A binder at this site has to satisfy greasy and charged chemistry side by side. Helices and nearby loops present aliphatic groups and aromatic rings among several carboxylates and a histidine, so covering the nonpolar surface risks burying polar groups without partners.

The target is an Amycolatopsis protein containing an Activator of Hsp90 ATPase homologue 1/2-like C-terminal domain, and the binder is a nanobody. Every structure here, and every gain, loss or tie in binding, is computed rather than measured.

Target sequence: MPHVLGDAWDFLVGRDGVQIWLGPGTELPREGGVSYETANGTTGKVDRFTPREAVRLTWRPKDWEHDSTVQLTVSAAGQKTVVKFEQDRLADADERAEQRAYWTDVIEHLTAALAER

Starting nanobody: QVQLQESGGGLVQAGGSLRLSCAASGSITDLDLAGWYRQAPGKQREFVAISILDYKTYAGSVKGRFTISRDNAKNTVYLQMNSLEPEDTAVYYCNVLSPSRGYWGQGTQVTVSA

The predicted pose of the binder on its target:
Amino acid sequence: MPHVLGDAWDFLVGRDGVQIWLGPGTELPREGGVSYETANGTTGKVDRFTPREAVRLTWRPKDWEHDSTVQLTVSAAGQKTVVKFEQDRLADADERAEQRAYWTDVIEHLTAALAER
Amino acid sequence: QVQLQESGGGLVQAGGSLRLSCAASGSITDLDLAGWYRQAPGKQREFVAISILDYKTYAGSVKGRFTISRDNAKNTVYLQMNSLEPEDTAVYYCNVLSPSRGYWGQGTQVTVSA
Repeated sequence: MPHVLGDAWDFLVGRDGVQIWLGPGTELPREGGVSYETANGTTGKVDRFTPREAVRLTWRPKDWEHDSTVQLTVSAAGQKTVVKFEQDRLADADERAEQRAYWTDVIEHLTAALAER
Repeated sequence: QVQLQESGGGLVQAGGSLRLSCAASGSITDLDLAGWYRQAPGKQREFVAISILDYKTYAGSVKGRFTISRDNAKNTVYLQMNSLEPEDTAVYYCNVLSPSRGYWGQGTQVTVSA
């Protein structure tokens, strides 16, 4: 992302970014142990929130029969920010491939939205 | 199976207008996170417009000329394109982002002649 880390982080954990990667109708909890539910039925709990570094949370979309773990990490690359989504506890290779494609689309939307701020 | 279908493309003279439609079907039940992208021959796909719940965002090159909208009753996303320029020539793709799934249409060609 062509933005300094502080600006990218504030977007990602703020209202506009959270609606893209986590889901609509919720605020991202800023404290471990706090549960969330989005308006479109995704549920989970924040495991760890480290400002300007990372968020780790459980993530279960509506109609899934299992939880997964998602970690959002930011790091500086000069005057740009690298944003990484990692996901664990996926059921099989097909689900892993689908989620990789999904998070690629998420990053594309986040990048576009941030670039036009 | 096609879950997003674009239509409304075509040939238009510079200064003209087109409205693209993107009809969603199957398991796509809401259009809260929808967008339009375009790809000219030999180039990378680029962002055009995104509708994100409360607001809309546009690429700088199309601001003031293009408008994204949606009609949830028809399960359809639109891109109104006004004051078209030859540089707008591309295949236009719609995208919808649902929890755990992203969907892309097959694209519709827009050609703007001088």

Residues are numbered sequentially along each chain, without an antibody numbering scheme. Substitutions always belong to the binder. Each candidate is built on and compared with the template, meaning the best design so far.

## Candidate 1: binder Leu97

Leu97 in CDR3 rests against target Tyr102, Val106 and His109. Is there any binding penalty from p.Leu97Ile?

Yes, a penalty is predicted, so the template stands. Isoleucine keeps all three neighbours and adds target Asp105. Branching closer to the backbone may fit less comfortably here, although the contacts show no obvious defect.

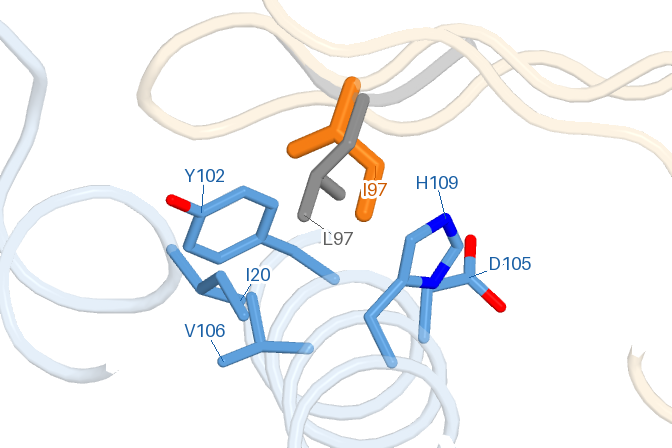
The p.Leu97Ile site, with the old side chain gray, the new one orange and target residues, including Tyr102, Asp105, Val106 and His109, blue. In every panel, a dashed line is a polar contact in that particular model; the description keeps to bonds found in a majority of the models.

## Candidate 2: binder Tyr55 and Pro99

Tyr55 in CDR2 has no stable partner, while Pro99 in CDR3 lies against target Asn40. Does binding go down after p.Tyr55Lys/p.Pro99Met?

Yes, predicted binding falls, and both are dropped. Lys55 forms a salt bridge with target Asp16, and Met99 meets target Lys62. However, binder Leu97 leaves target Tyr102, and binder Ser100 leaves target Trp64. Those losses may outweigh the charge pair, but neither substitution can be blamed alone.

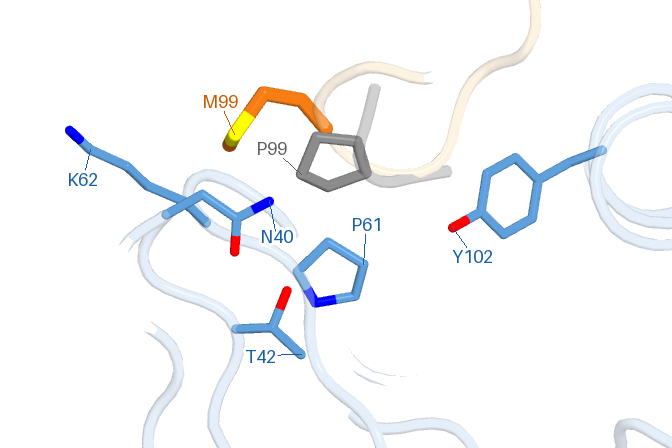
The p.Pro99Met substitution with target Asn40, Pro61 and Lys62.

## Candidate 3: binder Gly102

Gly102 in CDR3 only grazes target Tyr102 and Asp105. What is the verdict on p.Gly102Ser: tighter, looser or the same?

Tighter, by prediction, and this becomes the template. Serine packs against target Asp105 and hydrogen-bonds to it. Further hydrogen bonds link binder Tyr37 to target His109 and binder Ser100 to target Trp64. A small hydroxyl suits a neighbouring carboxylate, which plausibly helps in this setting.

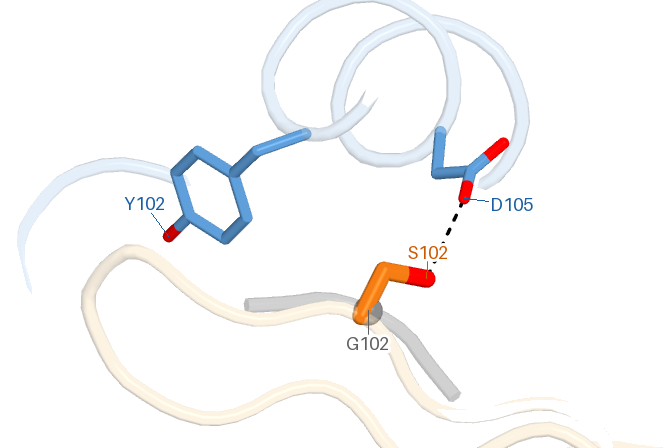
The p.Gly102Ser substitution with target Tyr102 and Asp105.

## Candidate 4: binder Ser102

Ser102 now holds that hydrogen bond to target Asp105. If only improved binding earns a place, does p.Ser102Pro qualify?

It does not; predicted binding drops sharply, and serine stays. Proline meets target Ala101 and Tyr102 but cannot donate a hydrogen bond. Binder Ser100 also loses its packing with target Trp59 and its bond to Trp64, suggesting that the rigid ring distorts CDR3.

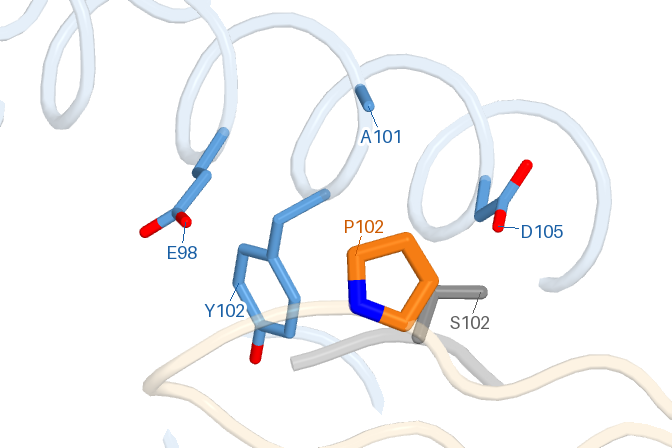
The p.Ser102Pro substitution with target Ala101, Tyr102 and Asp105.

## Candidate 5: binder Ala59

Ala59 in CDR2 scarcely reaches target Glu116. Does p.Ala59Leu carry a binding penalty?

None is predicted, and no bonus either, so alanine stays. Leucine is just as marginal a neighbour, while binder Thr57 slips away from target Glu116. The extra bulk apparently finds nothing to cover.

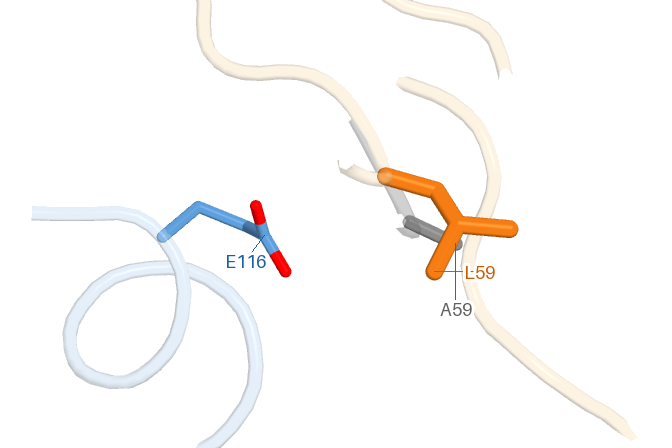
The p.Ala59Leu substitution with target Glu116.

## Candidate 6: binder Ile50 and Leu97

Ile50 in CDR2 touches target His109, as does Leu97, which also meets target Tyr102 and Val106. Does p.Ile50Leu/p.Leu97Ile weaken binding?

No, modelled binding stays level, and the template is retained. Both isomers keep their partners, Ile97 adds target Asp105, and binder Ser100 loses its bond to target Trp64. The earlier cost of Ile97 is not apparent, but either Leu50 or the changed template could account for that.

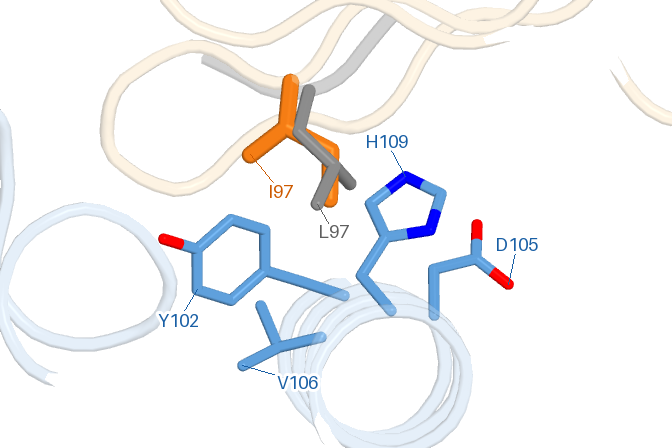
The p.Leu97Ile substitution with target Tyr102, Asp105, Val106 and His109.

## Candidate 7: binder Ile52 and Thr57

In CDR2, Ile52 leans on target Ile20, and Thr57 on target Glu116. Is p.Ile52Val/p.Thr57Val tighter, looser or the same?

Much tighter in the prediction, and both valines enter the template. Val52 now meets target Gln19. Val57, with a methyl replacing threonine's hydroxyl, covers target Ala113 as well as Glu116.

CDR1 also engages: binder Asp30 forms a salt bridge with target Lys62, and binder Asp32 touches target Pro24 and hydrogen-bonds to Asn40, although binder Leu97 leaves target Val106. Compact nonpolar side chains may let the nanobody settle differently, but the credit belongs to the pair.

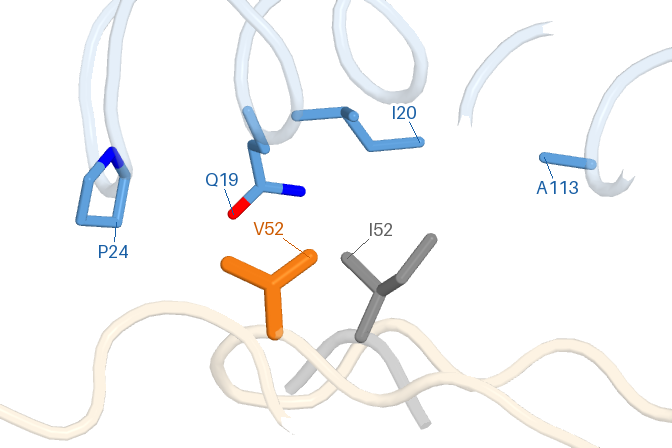
The p.Ile52Val substitution with target Gln19, Ile20 and Pro24.

## Candidate 8: binder Ser102

Ser102 touches target Tyr102 and Asp105, hydrogen-bonding to the latter. With improved binding as the requirement, does the reversion p.Ser102Gly qualify?

It does not; predicted binding is flat, and serine remains. Glycine hardly reaches either residue, but binder Asn95 picks up a hydrogen bond to target Asp105. That replacement may explain why serine matters less in this template.

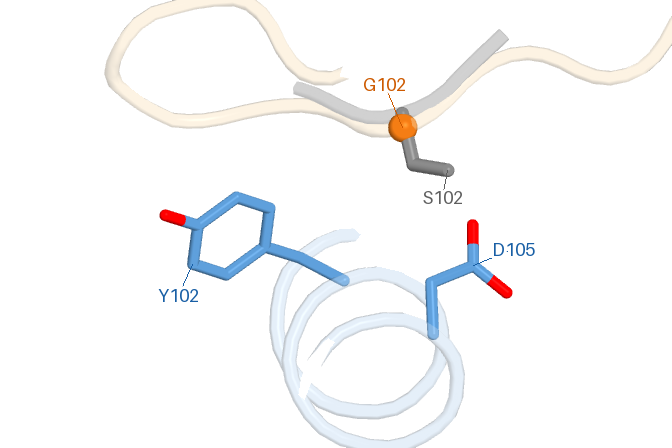
The p.Ser102Gly substitution with target Tyr102 and Asp105.

## Candidate 9: binder Ala59

Ala59 still only brushes target Glu116. With the valines installed, is there a penalty from p.Ala59Leu?

Neither penalty nor bonus is predicted, and alanine is kept. Leucine again gains no real contact, consistent with a position on the fringe of the interface.

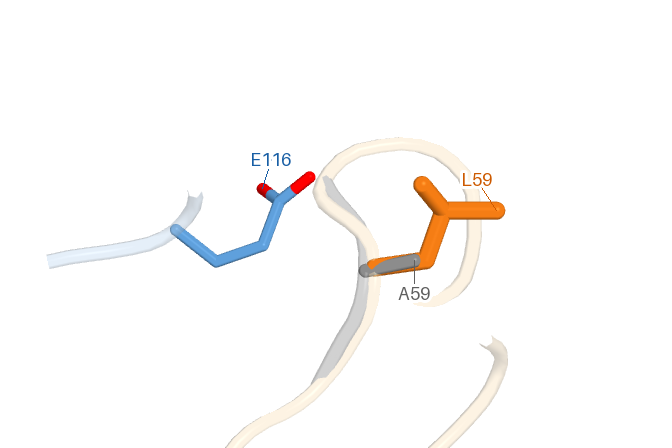
The p.Ala59Leu substitution beside target Glu116.

## Candidate 10: binder Ile50 and Tyr55

In this template, Ile50 lightly brushes target Ile20, His109 and Ala113, while Tyr55 rests on target Asp16. Does binding fall with p.Ile50Asn/p.Tyr55Arg?

Yes, steeply in the model, and both are discarded. Asn50 hydrogen-bonds to target His109. Arg55 forms a salt bridge with target Asp16 but also approaches the like-charged target Arg15, and binder Asp30 and Asp32 lose the contacts gained with the valines. Repulsion and an amide in greasy surroundings could each contribute.

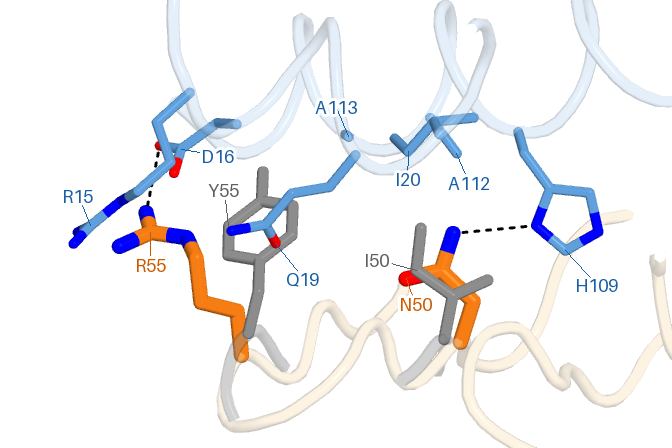
The p.Ile50Asn/p.Tyr55Arg substitutions with target Arg15, Asp16, Ile20 and His109.

## Candidate 11: binder Tyr55

Tyr55 lays its side chain against target Asp16. What is the verdict on p.Tyr55Leu?

The same predicted binding, so tyrosine stays. Leucine preserves the contact, suggesting that nonpolar bulk is enough and that neither the ring nor its hydroxyl is essential.

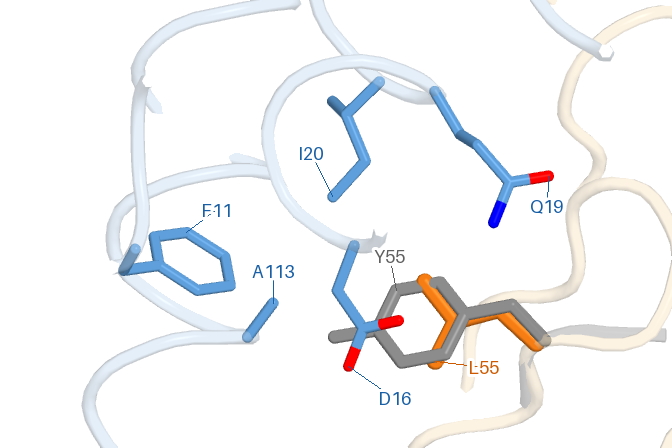
The p.Tyr55Leu substitution with target Phe11, Asp16 and Ile20.

## Candidate 12: binder Tyr55

The template again offers Tyr55 to target Asp16. Does p.Tyr55His earn a place by improving binding?

It does not; predicted binding goes down. Histidine finds no lasting partner, and binder Asp30 and Asp32 lose contacts with target Lys62, Pro24 and Asn40, despite some new packing elsewhere. This more polar ring probably cannot supply the packing that tyrosine and leucine share.

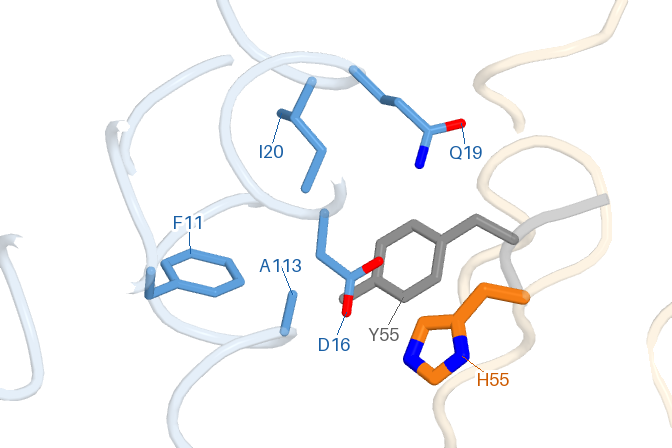
The p.Tyr55His substitution with target Phe11, Asp16 and Ile20.

## Candidate 13: binder Tyr58

Tyr58 in CDR2 makes only glancing contact with target Glu116. Does p.Tyr58Met cost any binding?

No cost is computed, nor any gain, and the template holds. Methionine is equally remote, so this side chain seems to contribute little to recognition.

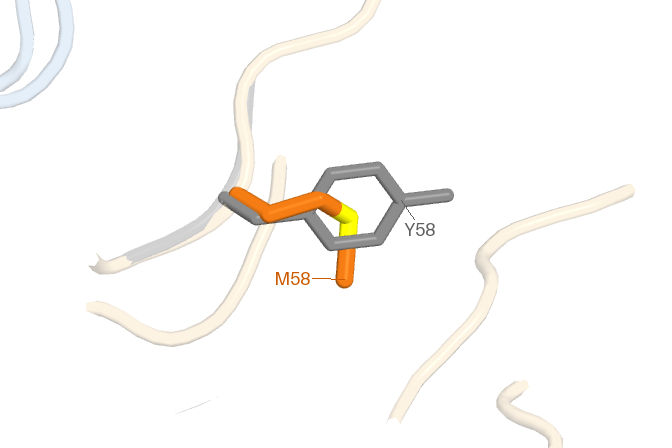
The p.Tyr58Met substitution, with no target residue near enough to draw.

## Candidate 14: binder Leu33 and Ser100

Leu33 in CDR1 touches target Ile20 and His109. Ser100 in CDR3 nestles against target Trp59, Pro61 and Trp64, hydrogen-bonding to Trp64 and, through its backbone, to target Gln99. Does binding go down after p.Leu33Met/p.Ser100Ile?

Yes, a large drop is predicted, and neither is kept. Met33 retains only target Ile20. Ile100 adds target Tyr102 but gives up the Trp64 hydrogen bond, and binder Asp30 and Asp32 lose contacts. Poorer coverage of target His109 or awkward branching at binder position 100 could be responsible; the pair cannot distinguish them.

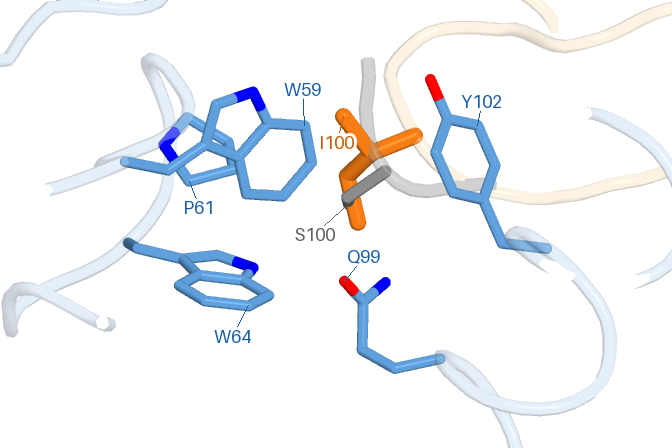
The p.Ser100Ile substitution with target Trp59, Pro61, Trp64 and Tyr102.

## Candidate 15: binder Ser100

Ser100 has those same contacts with target Trp59, Pro61, Trp64 and Gln99. Is p.Ser100Gly tighter, looser or the same?

The same, as modelled, so serine remains. Glycine keeps only the backbone bond to target Gln99, but binder Pro99 takes over packing against target Trp59 and Pro61, perhaps compensating. Binder Asp30 and Asp32 part from target Lys62 and Asn40 here too, so that loss does not always lower predicted binding.

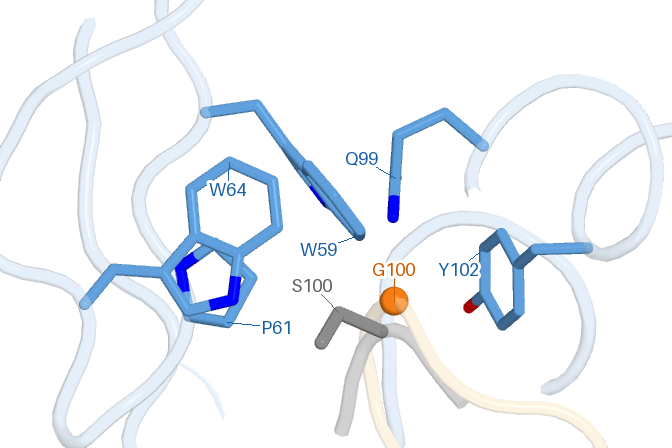
The p.Ser100Gly substitution with target Trp59, Pro61, Trp64 and Gln99.

## Candidate 16: binder Ser100

Ser100 still sits by target Trp59, Pro61 and Trp64. If only a binding gain counts, does p.Ser100Tyr qualify?

It does not; predicted binding is flat. Tyrosine keeps that packing and reaches target Asp63, but forfeits the hydrogen bond to Trp64. The backbone bond to target Gln99 survives again. This position apparently accommodates very different sizes without rewarding bulk.

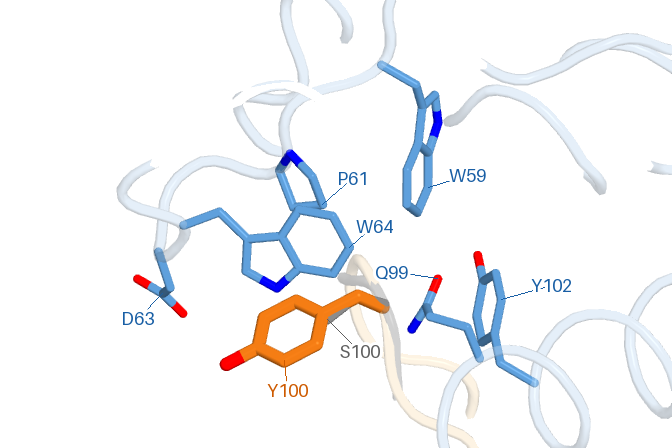
The p.Ser100Tyr substitution with target Trp59, Pro61, Asp63 and Trp64.

## Candidate 17: binder Pro99

Pro99 presses against target Asn40. Is there a binding penalty from p.Pro99Gly?

None; a bonus is predicted, and this becomes the template. Glycine only skims target Asn40 and Tyr102, while contact with target Pro24 passes from binder Asp32 to Val52. These contacts do not explain the gain, though removing the ring may let CDR3 adopt a more comfortable shape.

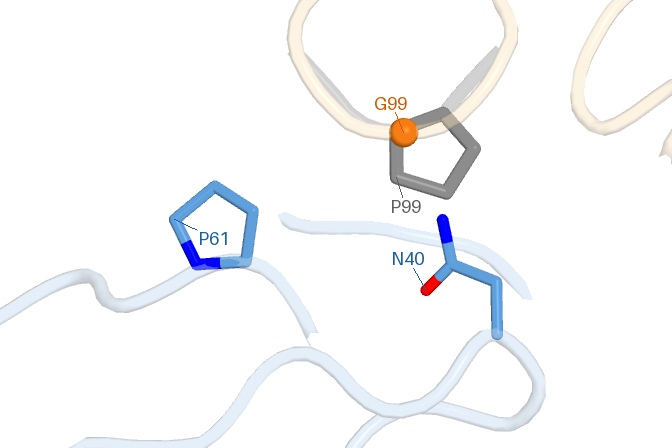
The p.Pro99Gly substitution with target Asn40 and Pro61.

## Candidate 18: binder Arg101

Arg101 in CDR3 forms a salt bridge with target Glu98. Does p.Arg101Tyr reduce binding?

No, predicted binding stays level, and arginine is retained. Tyrosine packs against the same glutamate, so either packing compensates or the charge pair is worth little.

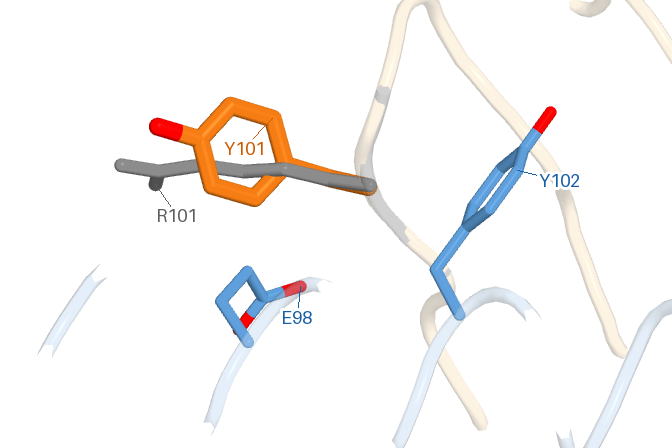
The p.Arg101Tyr substitution with target Glu98 and Tyr102.

## What the predictions favor

The best design overall is candidate 17, carrying p.Ile52Val/p.Thr57Val/p.Pro99Gly/p.Gly102Ser. It is predicted to bind far better than the starting nanobody, with a confidently modelled interface.

Final nanobody: QVQLQESGGGLVQAGGSLRLSCAASGSITDLDLAGWYRQAPGKQREFVAISVLDYKVYAGSVKGRFTISRDNAKNTVYLQMNSLEPEDTAVYYCNVLSGSRSYWGQGTQVTVSA

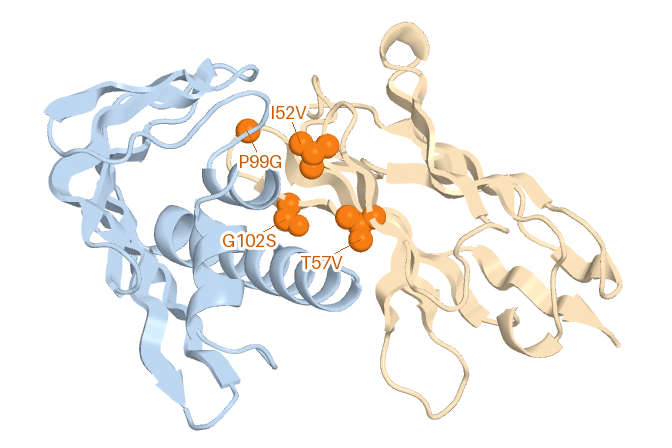
The final complex, with the target pale blue, the binder pale orange and side chains that differ from the start as orange spheres.

The predictions favor aliphatic binder residues at 33, 50 and 97 around target His109, Ile20 and Tyr102. They also favor valines together at binder 52 and 57, against target Gln19, Pro24, Ala113 and Glu116. Binder 55 does best with tyrosine or leucine beside target Asp16.

In CDR3, the models prefer glycine at 99 and a small residue at 102, where serine can hydrogen-bond to target Asp105. Binder 100 keeps its backbone bond to target Gln99 with every side chain tried, and binder 58, 59 and 101 tolerate the replacements tested.

Other modelled contacts go untested by substitution. Binder Tyr37 and Asn95 hydrogen-bond to target His109, and binder Trp104 to target Asp105. Binder Arg45 pairs with target Glu108, binder Phe47 covers target Ala112 and Glu116, and binder Asp30 and Asp32 meet target Lys62 and Asn40.

The predictions disfavor proline at binder 102, histidine at 55 and isoleucine introduced alone at 97, along with the combinations p.Ile50Asn/p.Tyr55Arg, p.Leu33Met/p.Ser100Ile and p.Tyr55Lys/p.Pro99Met. Both candidates that add a salt bridge to target Asp16 lose predicted binding, so a new charge pair is no reason to sacrifice packing.